Shaping a nanobody against a BON domain-containing protein

How can a binder grip a surface that mixes opposite charges with small, nonpolar residues? This site on a BON domain-containing protein from Nitrospina combines an arginine-bearing helix, a short strand and acidic loops. A binder must repay the cost of displacing water from the polar groups while fitting the surface between them.

The target sequence is: MLRWMSCALLTIALLLPVSTYARELRQPWQILIDSVTYLRGLPEVAWVRVEGHHVLIGWTEPPRRFRAINLTAAKYASRALPKEEVHIVSLRANQDEWHPGSDEPSLCTTAAIKGEIIKTNC

The starting nanobody is: QVQLVESGGGLVRTGGSLRLSCAASGSISSINSIKWYRQAPGLQREWIATIRASGKPFYASSVEGRFTGSRENEETVYLYLNNLEPEDTAVYYCEVFDRSNGLAYWGQGTQVTVSS

Predicted starting complex, target first:
């Protein structure tokens, strides 16, 4: 009796919950990239990169509307990752080694949380 | 859909030169730029150049002055790699972004190896 019941209980308990739960979660950087993927389709954008909660946009030749594009991206990205303050940094394409904390100025930066702009110089 | 083929990679010595090509097939009327990336073993993919539809090139700081991009026609671009260094060793990819469906397309890549 005991040996038959012990085998059934151990098999059921060890196999079920963890892998199914983990499949439905995306990482924060993945959520950020997905929220701004449309930027890669803009002809003036050379590259888009994420570092922490910063989205970095490398512009070939920034169009007049690039400041408005930056503001809009900040709203979208911060809605997609609503627990975090998100920063959208516009850079020239050759500022590809720029990081948060660099002395070299960006073209402009916008900070937003939950779709609301906190601070911008765009 | 668009298919991309990179070619022209090989083994060269430090200071050597190579010409990479990227050939696209299929419908490319919705493609507005062709981009070059490279990936060294164990590193993230790195943007190195963009060739606009006009043919105007833009470069990453690490390759500016050494690499030259040009557009042969609507389906083919070249990347000239000059004064190569061991740090340029990587698989080189071209990418297009199809605006009509929101998808990026990459070729298989071409290996560049620079020996000291």
């Amino acid at each position: 009796m005991l040996r038959w019941m012990s085998c059934a209980l151990l098999t059921i308990a060890l196999l079920l919950p963890v892998s199914t739960y983990a499949r439905e979660l995306r990482q924060p950087w993945q959520i950020l990239i997905d929220s701004v993927t449309y930027l890669r389709g803009l002809p003036e954008v050379a590259w888009v990169r994420v570092e922490g909660h910063h989205v970095l946009i490398g512009w070939t030749e920034p169009p007049r509307r690039f400041r408005a594009i930056n503001l809009t991206a900040a709203k979208y990205a911060s809605r997609a990752l609503p627990k975090e303050e998100v920063h959208i940094v516009s850079l020239r394409a050759n500022q590809d080694e720029w990081h948060p904390g660099s002395d070299e100025p960006s073209l402009c930066t916008t900070a937003a949380i939950k779709g609301e702009i906190i601070k911008t110089n765009c | 859909q668009v298919q991309l083929v990179e070619s022209g990679g090989g083994l060269v010595r430090t200071g050597g030169s190579l010409r990479l090509s990227c050939a696209a097939s299929g419908s490319i009327s919705s493609i507005n730029s062709i981009k070059w990336y490279r990936q060294a073993p164990g590193l993230q993919r790195e943007w190195i150049a963009t060739i606009r539809a006009s043919g105007k090139p833009f470069y990453a700081s690490s390759v500016e002055g050494r690499f030259t991009g040009s557009r042969e026609n609507e389906e083919t671009v070249y990347l000239y790699l000059n004064n190569l260094e061991p740090e340029d060793t990587a698989v080189y990819y071209c990418e297009v972004f199809d605006r009509s469906n929101g998808l990026a397309y990459w070729g298989q890549g071409t290996q560049v190896t620079v020996s000291s």

All structures here, and all gains and losses in binding, are computed rather than measured. Residues are numbered sequentially along each chain, not by an antibody scheme.

At the start, the nanobody's CDR1 and CDR3 loops meet the target from Thr37 to Pro43, while CDR2 faces target Thr60 and Glu61. Each variant is built on, and compared with, the best design so far, called the working design. Mutations are always in the binder.

What does Phe58→Tyr do in CDR2? Predicted binding is stronger. The ring still rests against target Thr60 and Glu61, now reaches Ala93, and adds a hydrogen bond to Glu61. A hydroxyl probably suits this acidic neighbor. The mutation is kept.

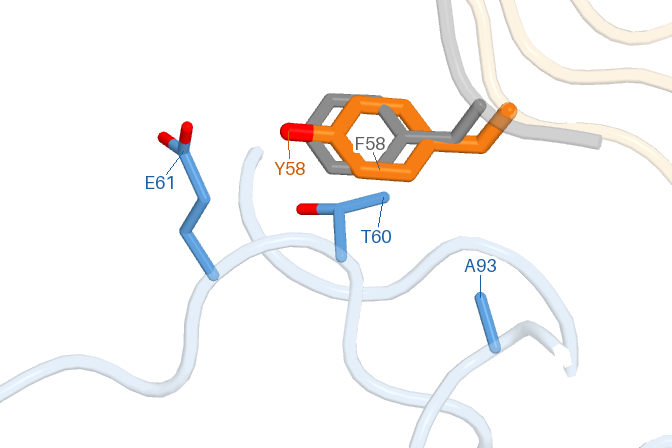
Phe58→Tyr beside target Thr60, Glu61 and Ala93, with the old side chain gray, the new one orange and target residues blue. Here and below, any dashes link polar atoms that lie close in one sampled model; the text goes by what most predictions agree on, which may be fewer bonds.

How does the same substitution in CDR3, Phe97→Tyr, fare? It is predicted to be strongly deleterious. The phenylalanine lies against target Gly41, whereas the variant cannot be placed reliably on the target. The hydroxyl may be hard to accommodate so near the helix.

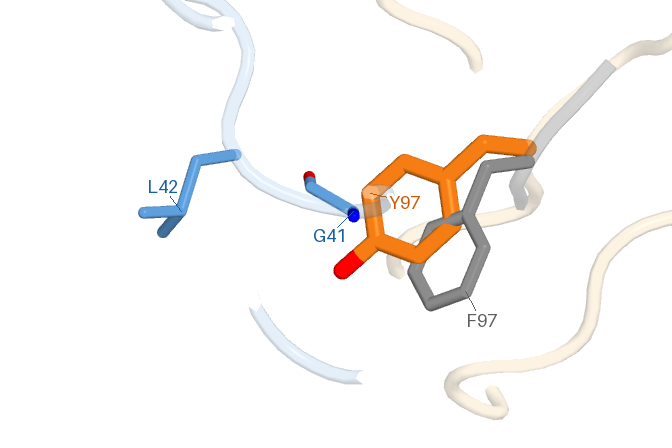
Phe97→Tyr near target Gly41 and Leu42, with the variant laid onto the earlier pose.

What follows from Lys35→Tyr in CDR1? Predicted affinity is much lower. The lysine hydrogen-bonds to the backbone of target Arg40, and no convincing complex emerges with tyrosine. A rigid ring probably cannot reach in as a slender, flexible amine does.

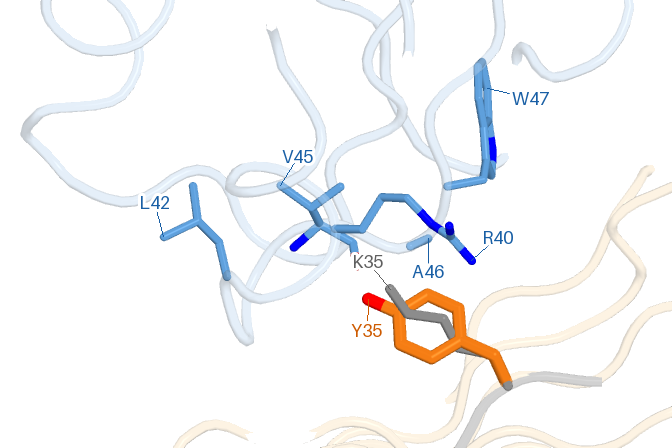
Lys35→Tyr overlaid on the earlier pose, with target Arg40, Leu42, Val45, Ala46 and Trp47.

What about Arg52→Glu + Phe97→Tyr? This variant is expected to be a far weaker binder, and its placement is uncertain. Arg52 in CDR2 forms a salt bridge with target Glu61, which a glutamate might repel. But Phe97→Tyr is already very costly alone, so the charge reversal cannot be judged.

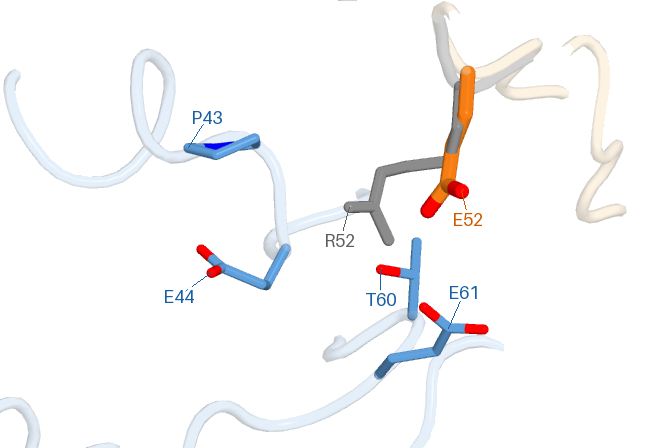
Arg52→Glu overlaid on the earlier pose, with target Pro43, Glu44, Thr60 and Glu61.

How does the binder respond to Asn32→Gly + Arg99→Lys? Predicted binding is much weaker, with no dependable binding geometry. Asn32 in CDR1 sits against target Pro43, while Arg99 in CDR3 only grazes Gly41 and Pro43. Glycine removes a side chain and may loosen the loop, but either mutation could be responsible.

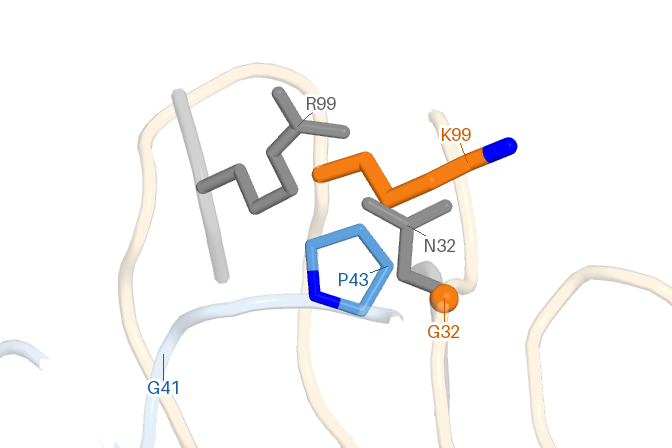
Asn32→Gly + Arg99→Lys overlaid on the earlier pose, near target Gly41 and Pro43.

What happens with Phe97→Met? It is predicted to weaken binding greatly. A flexible chain replaces the flat ring over target Gly41, and the model of the complex becomes unreliable. Being nonpolar is apparently not enough here.

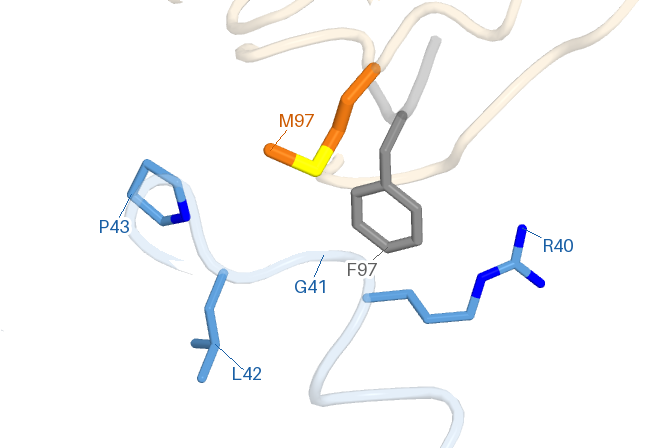
Phe97→Met overlaid on the earlier pose, with target Arg40, Gly41, Leu42 and Pro43.

And with Phe97→Leu? Predicted affinity is far lower. The branched side chain also leaves the binder without a credible pose. In this working design, the ring's contact with target Gly41 seems hard to reproduce with a medium-sized aliphatic group.

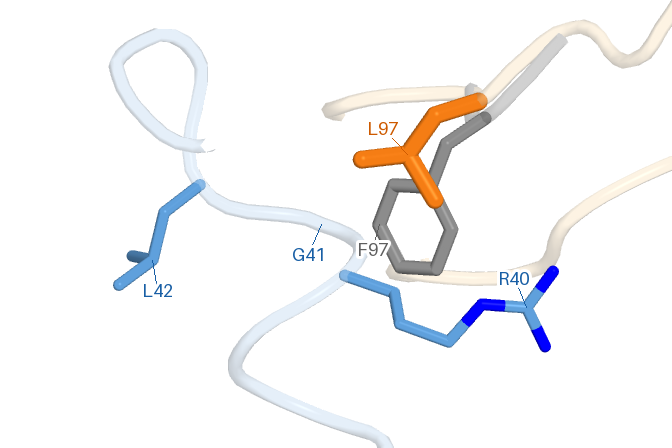
Phe97→Leu overlaid on the earlier pose, with target Arg40, Gly41 and Leu42.

What is the effect of Arg52→Leu? It is predicted to be beneficial. The arginine hydrogen-bonds to target Thr60 and the Pro43 backbone, touches Glu44 and pairs with Glu61. Leucine simply leans on Thr60. The contacts alone do not explain the gain, though the arginine's bonds may not repay the cost of immobilizing it and stripping its water. Leu52 is carried forward.

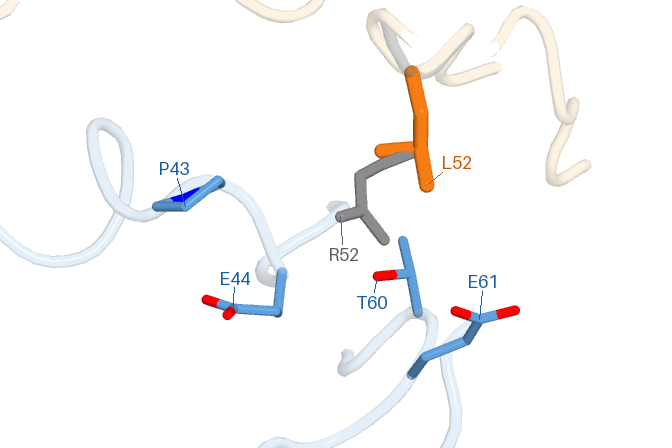
Arg52→Leu among target Pro43, Glu44, Thr60 and Glu61.

What does Ser33→Gln + Leu103→Ala bring? Predicted affinity is higher. Neither original residue has a consistent contact with the target, nor does Ala103 in CDR3. Gln33 in CDR1, however, hydrogen-bonds to the backbone of target Leu42 and Val45 and lies against Pro43, while binder Arg99 settles onto Gly41. Glutamine's longer reach is a plausible cause, although it is not tested alone. Both mutations stay.

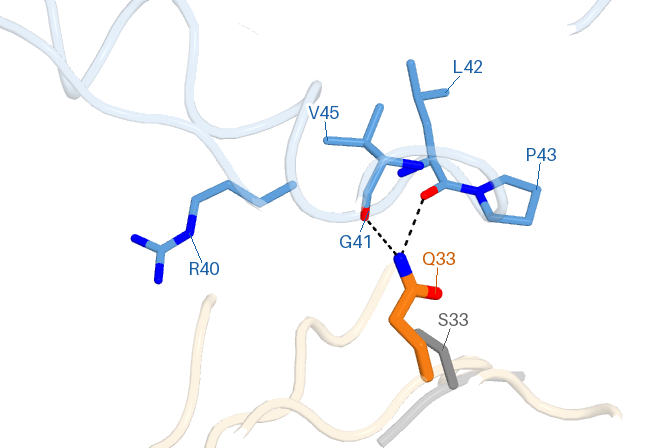
Ser33→Gln with target Arg40, Gly41, Leu42, Pro43 and Val45.

Where does Asn32→Trp lead? Predicted binding is weaker. Both residues touch target Pro43, and the larger ring finds no additional partner. Aromatic rings often stack well on proline, so this contact leaves the loss unexplained.

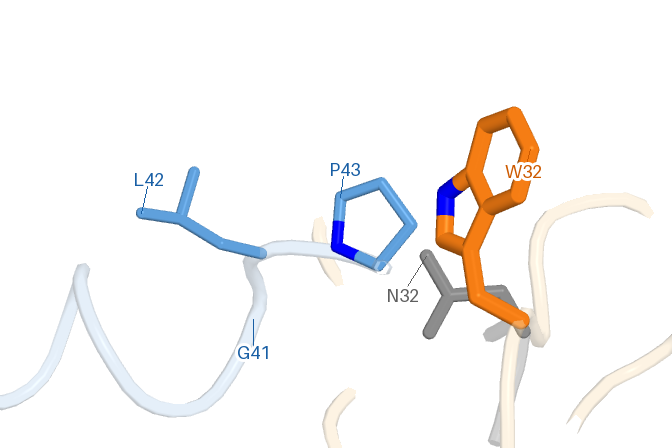
Asn32→Trp beside target Gly41, Leu42 and Pro43.

How does Thr50→Ile + Phe97→Tyr compare? The pair is predicted to be deleterious. In CDR2, isoleucine keeps threonine's contact with target Ala46 but, lacking a hydroxyl, loses the hydrogen bond to its backbone. Tyr97 retains target Arg40 and Gly41 but loses Thr37. Binder Gln33 also gives up its backbone bonds, suggesting a wider disturbance that cannot be assigned to either mutation.

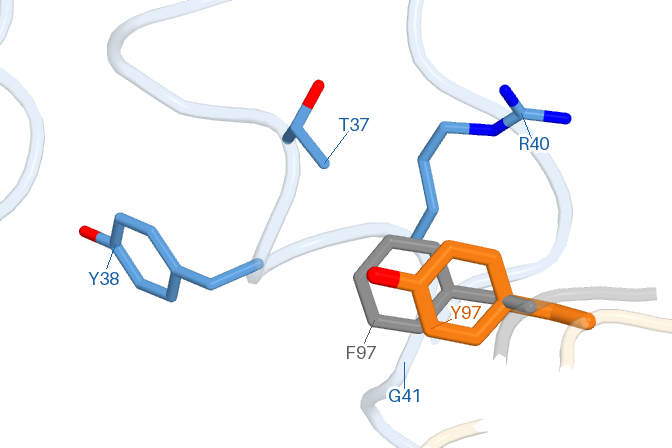
Phe97→Tyr with target Thr37, Tyr38, Arg40 and Gly41.

What comes of Asn32→Val + Thr50→Trp? The variant is expected to bind much more weakly, and no trustworthy pose is found. The original residues meet target Pro43 and Ala46, respectively. Tryptophan may crowd the strand where threonine makes a hydrogen bond, but valine's share is unknown.

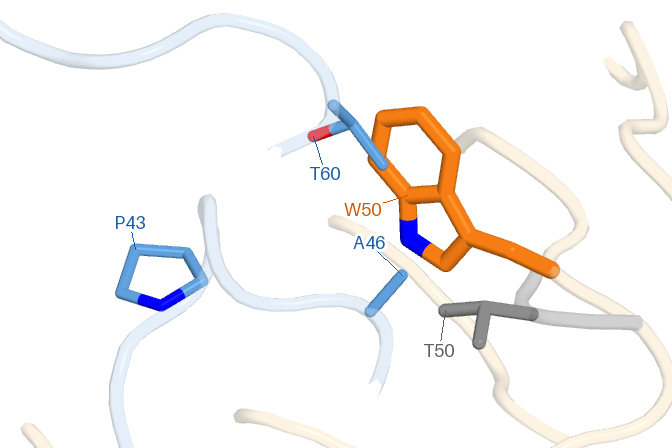
Thr50→Trp with target Pro43, Ala46 and Thr60.

What do Gln33→Met + Phe97→Tyr do together? Predicted affinity is lower. Methionine still touches target Pro43 but has no amide to bond with the Leu42 and Val45 backbone. Tyr97 keeps only target Gly41, which binder Arg99 now leaves. This fits a useful role for the glutamine amide, though the tyrosine could account for the loss.

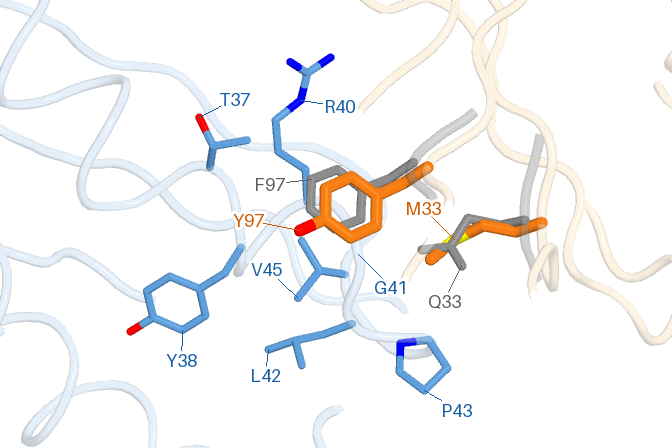
Gln33→Met + Phe97→Tyr with target Thr37, Tyr38, Arg40, Gly41, Leu42, Pro43 and Val45.

What is the result of Tyr58→Lys + Arg99→Lys? Predicted binding is far weaker, and the complex cannot be modelled with confidence. Lysine could in principle pair with target Glu61, but it removes the ring that meets Thr60 and Ala93. Arg99, which rests on target Gly41, changes too, so the ring's loss is only one possible cause.

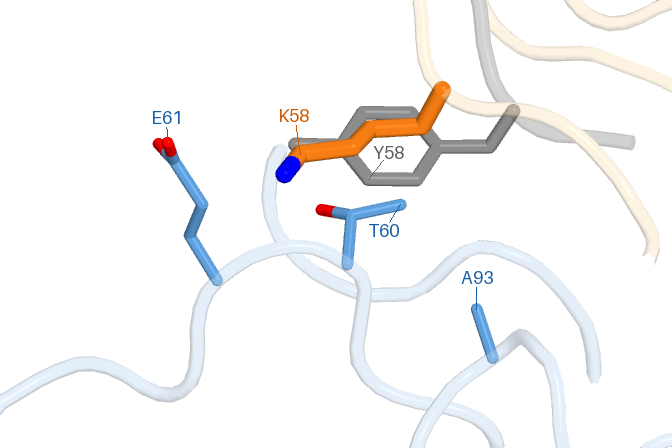
Tyr58→Lys beside target Thr60, Glu61 and Ala93.

How does Phe97→Ala + Arg99→Pro turn out? It is predicted to strengthen binding. Ala97 touches only target Arg40, giving up Thr37 and Gly41, and Pro99 just brushes Gly41. Binder Lys35 trades its bond to the Arg40 backbone for one to the Ala46 backbone, despite lying near Arg40's like charge. Binder Trp47 and Thr50 lose their own bonds to Ala46.

These contacts offer no simple explanation. Proline may stiffen CDR3, and alanine may allow a reseating that larger replacements do not. The pair enters the working design, with neither mutation credited alone.

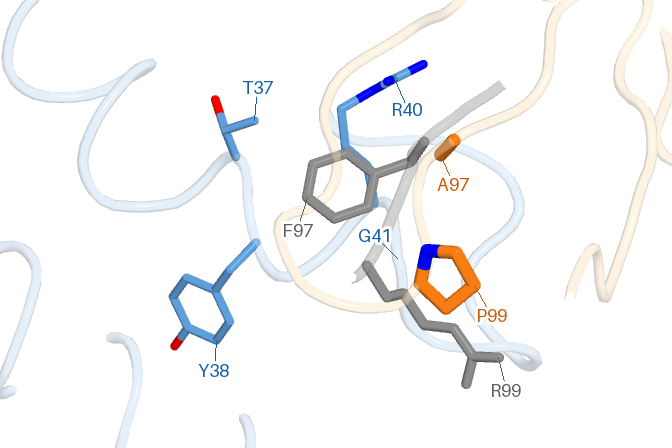
Phe97→Ala + Arg99→Pro with target Thr37, Tyr38, Arg40 and Gly41.

What does Glu95→Gly do in CDR3? Predicted affinity is much lower. The salt bridge to target Arg40 disappears and the binder shifts, forming some new contacts but losing Gln33's bonds to the target backbone. The charge pair probably helps hold the whole interface in register.

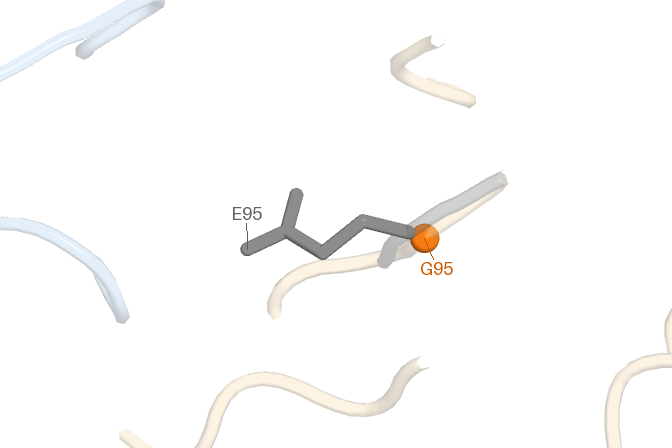
Glu95→Gly, with the old binder laid onto the new pose and no target residue close enough to draw.

And what of Gly102→Tyr, in the same loop? It is predicted to be strongly deleterious. The glycine backbone hydrogen-bonds to target Arg40, whereas tyrosine only skims Gly41. Binder Gln33 loses its backbone bonds, and framework Arg45 comes near the like-charged target Arg40. Glycine may permit a close approach or loop shape that tyrosine prevents.

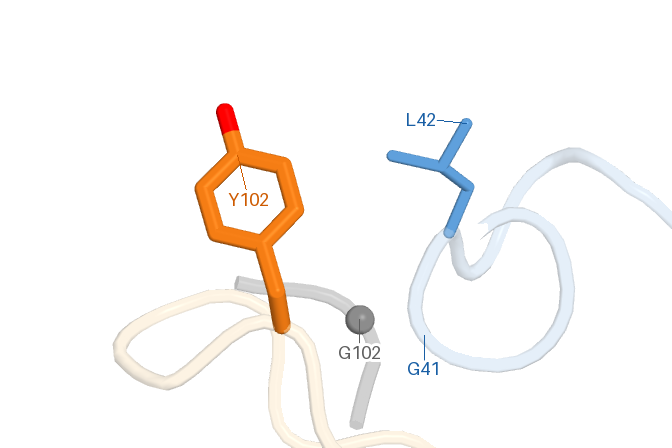
Gly102→Tyr near target Gly41 and Leu42, with the old binder laid onto the new pose.

The best design overall carries Ser33→Gln + Arg52→Leu + Phe58→Tyr + Phe97→Ala + Arg99→Pro + Leu103→Ala. Its interface is modelled with confidence, and its predicted binding is far stronger than that of the starting nanobody.

Its sequence is: QVQLVESGGGLVRTGGSLRLSCAASGSISSINQIKWYRQAPGLQREWIATILASGKPYYASSVEGRFTGSRENEETVYLYLNNLEPEDTAVYYCEVADPSNGAAYWGQGTQVTVSS

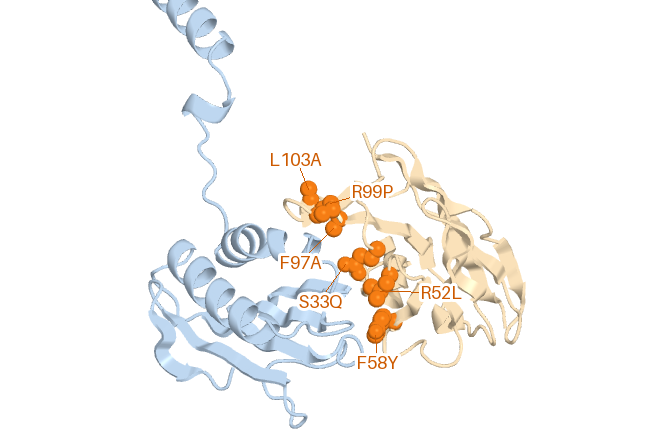
The final complex, with the target pale blue, the binder pale orange and side chains that differ from the start as orange spheres.

For this target, the predictions favor surrounding its Arg40 with polar partners: an acid at binder position 95, the backbone of Gly102, and framework Tyr37. Along the target backbone from Leu42 to Ala46, they favor long, slender hydrogen-bonding side chains, namely binder Gln33 and Lys35. Near target Thr60 and Glu61, they favor leucine at binder position 52 and tyrosine at 58, with Lys56 supplying a salt bridge. Framework Trp47 covers target Ala46, Trp47, Ala93 and Asp96, and binder Ser61 hydrogen-bonds to Asp96, although Lys56 and these framework residues are never varied.

The predictions also favor Ala97 and Pro99 as a pair. They argue against bulky rings at binder positions 32, 35 and 102, against tyrosine, methionine or leucine at 97, and against removing the acid at 95. Thr50 is best retained, on the less certain evidence of paired mutations. Here, fewer contacts can accompany stronger predicted binding, while every variant that loses Gln33's bonds to the target backbone is expected to bind more weakly.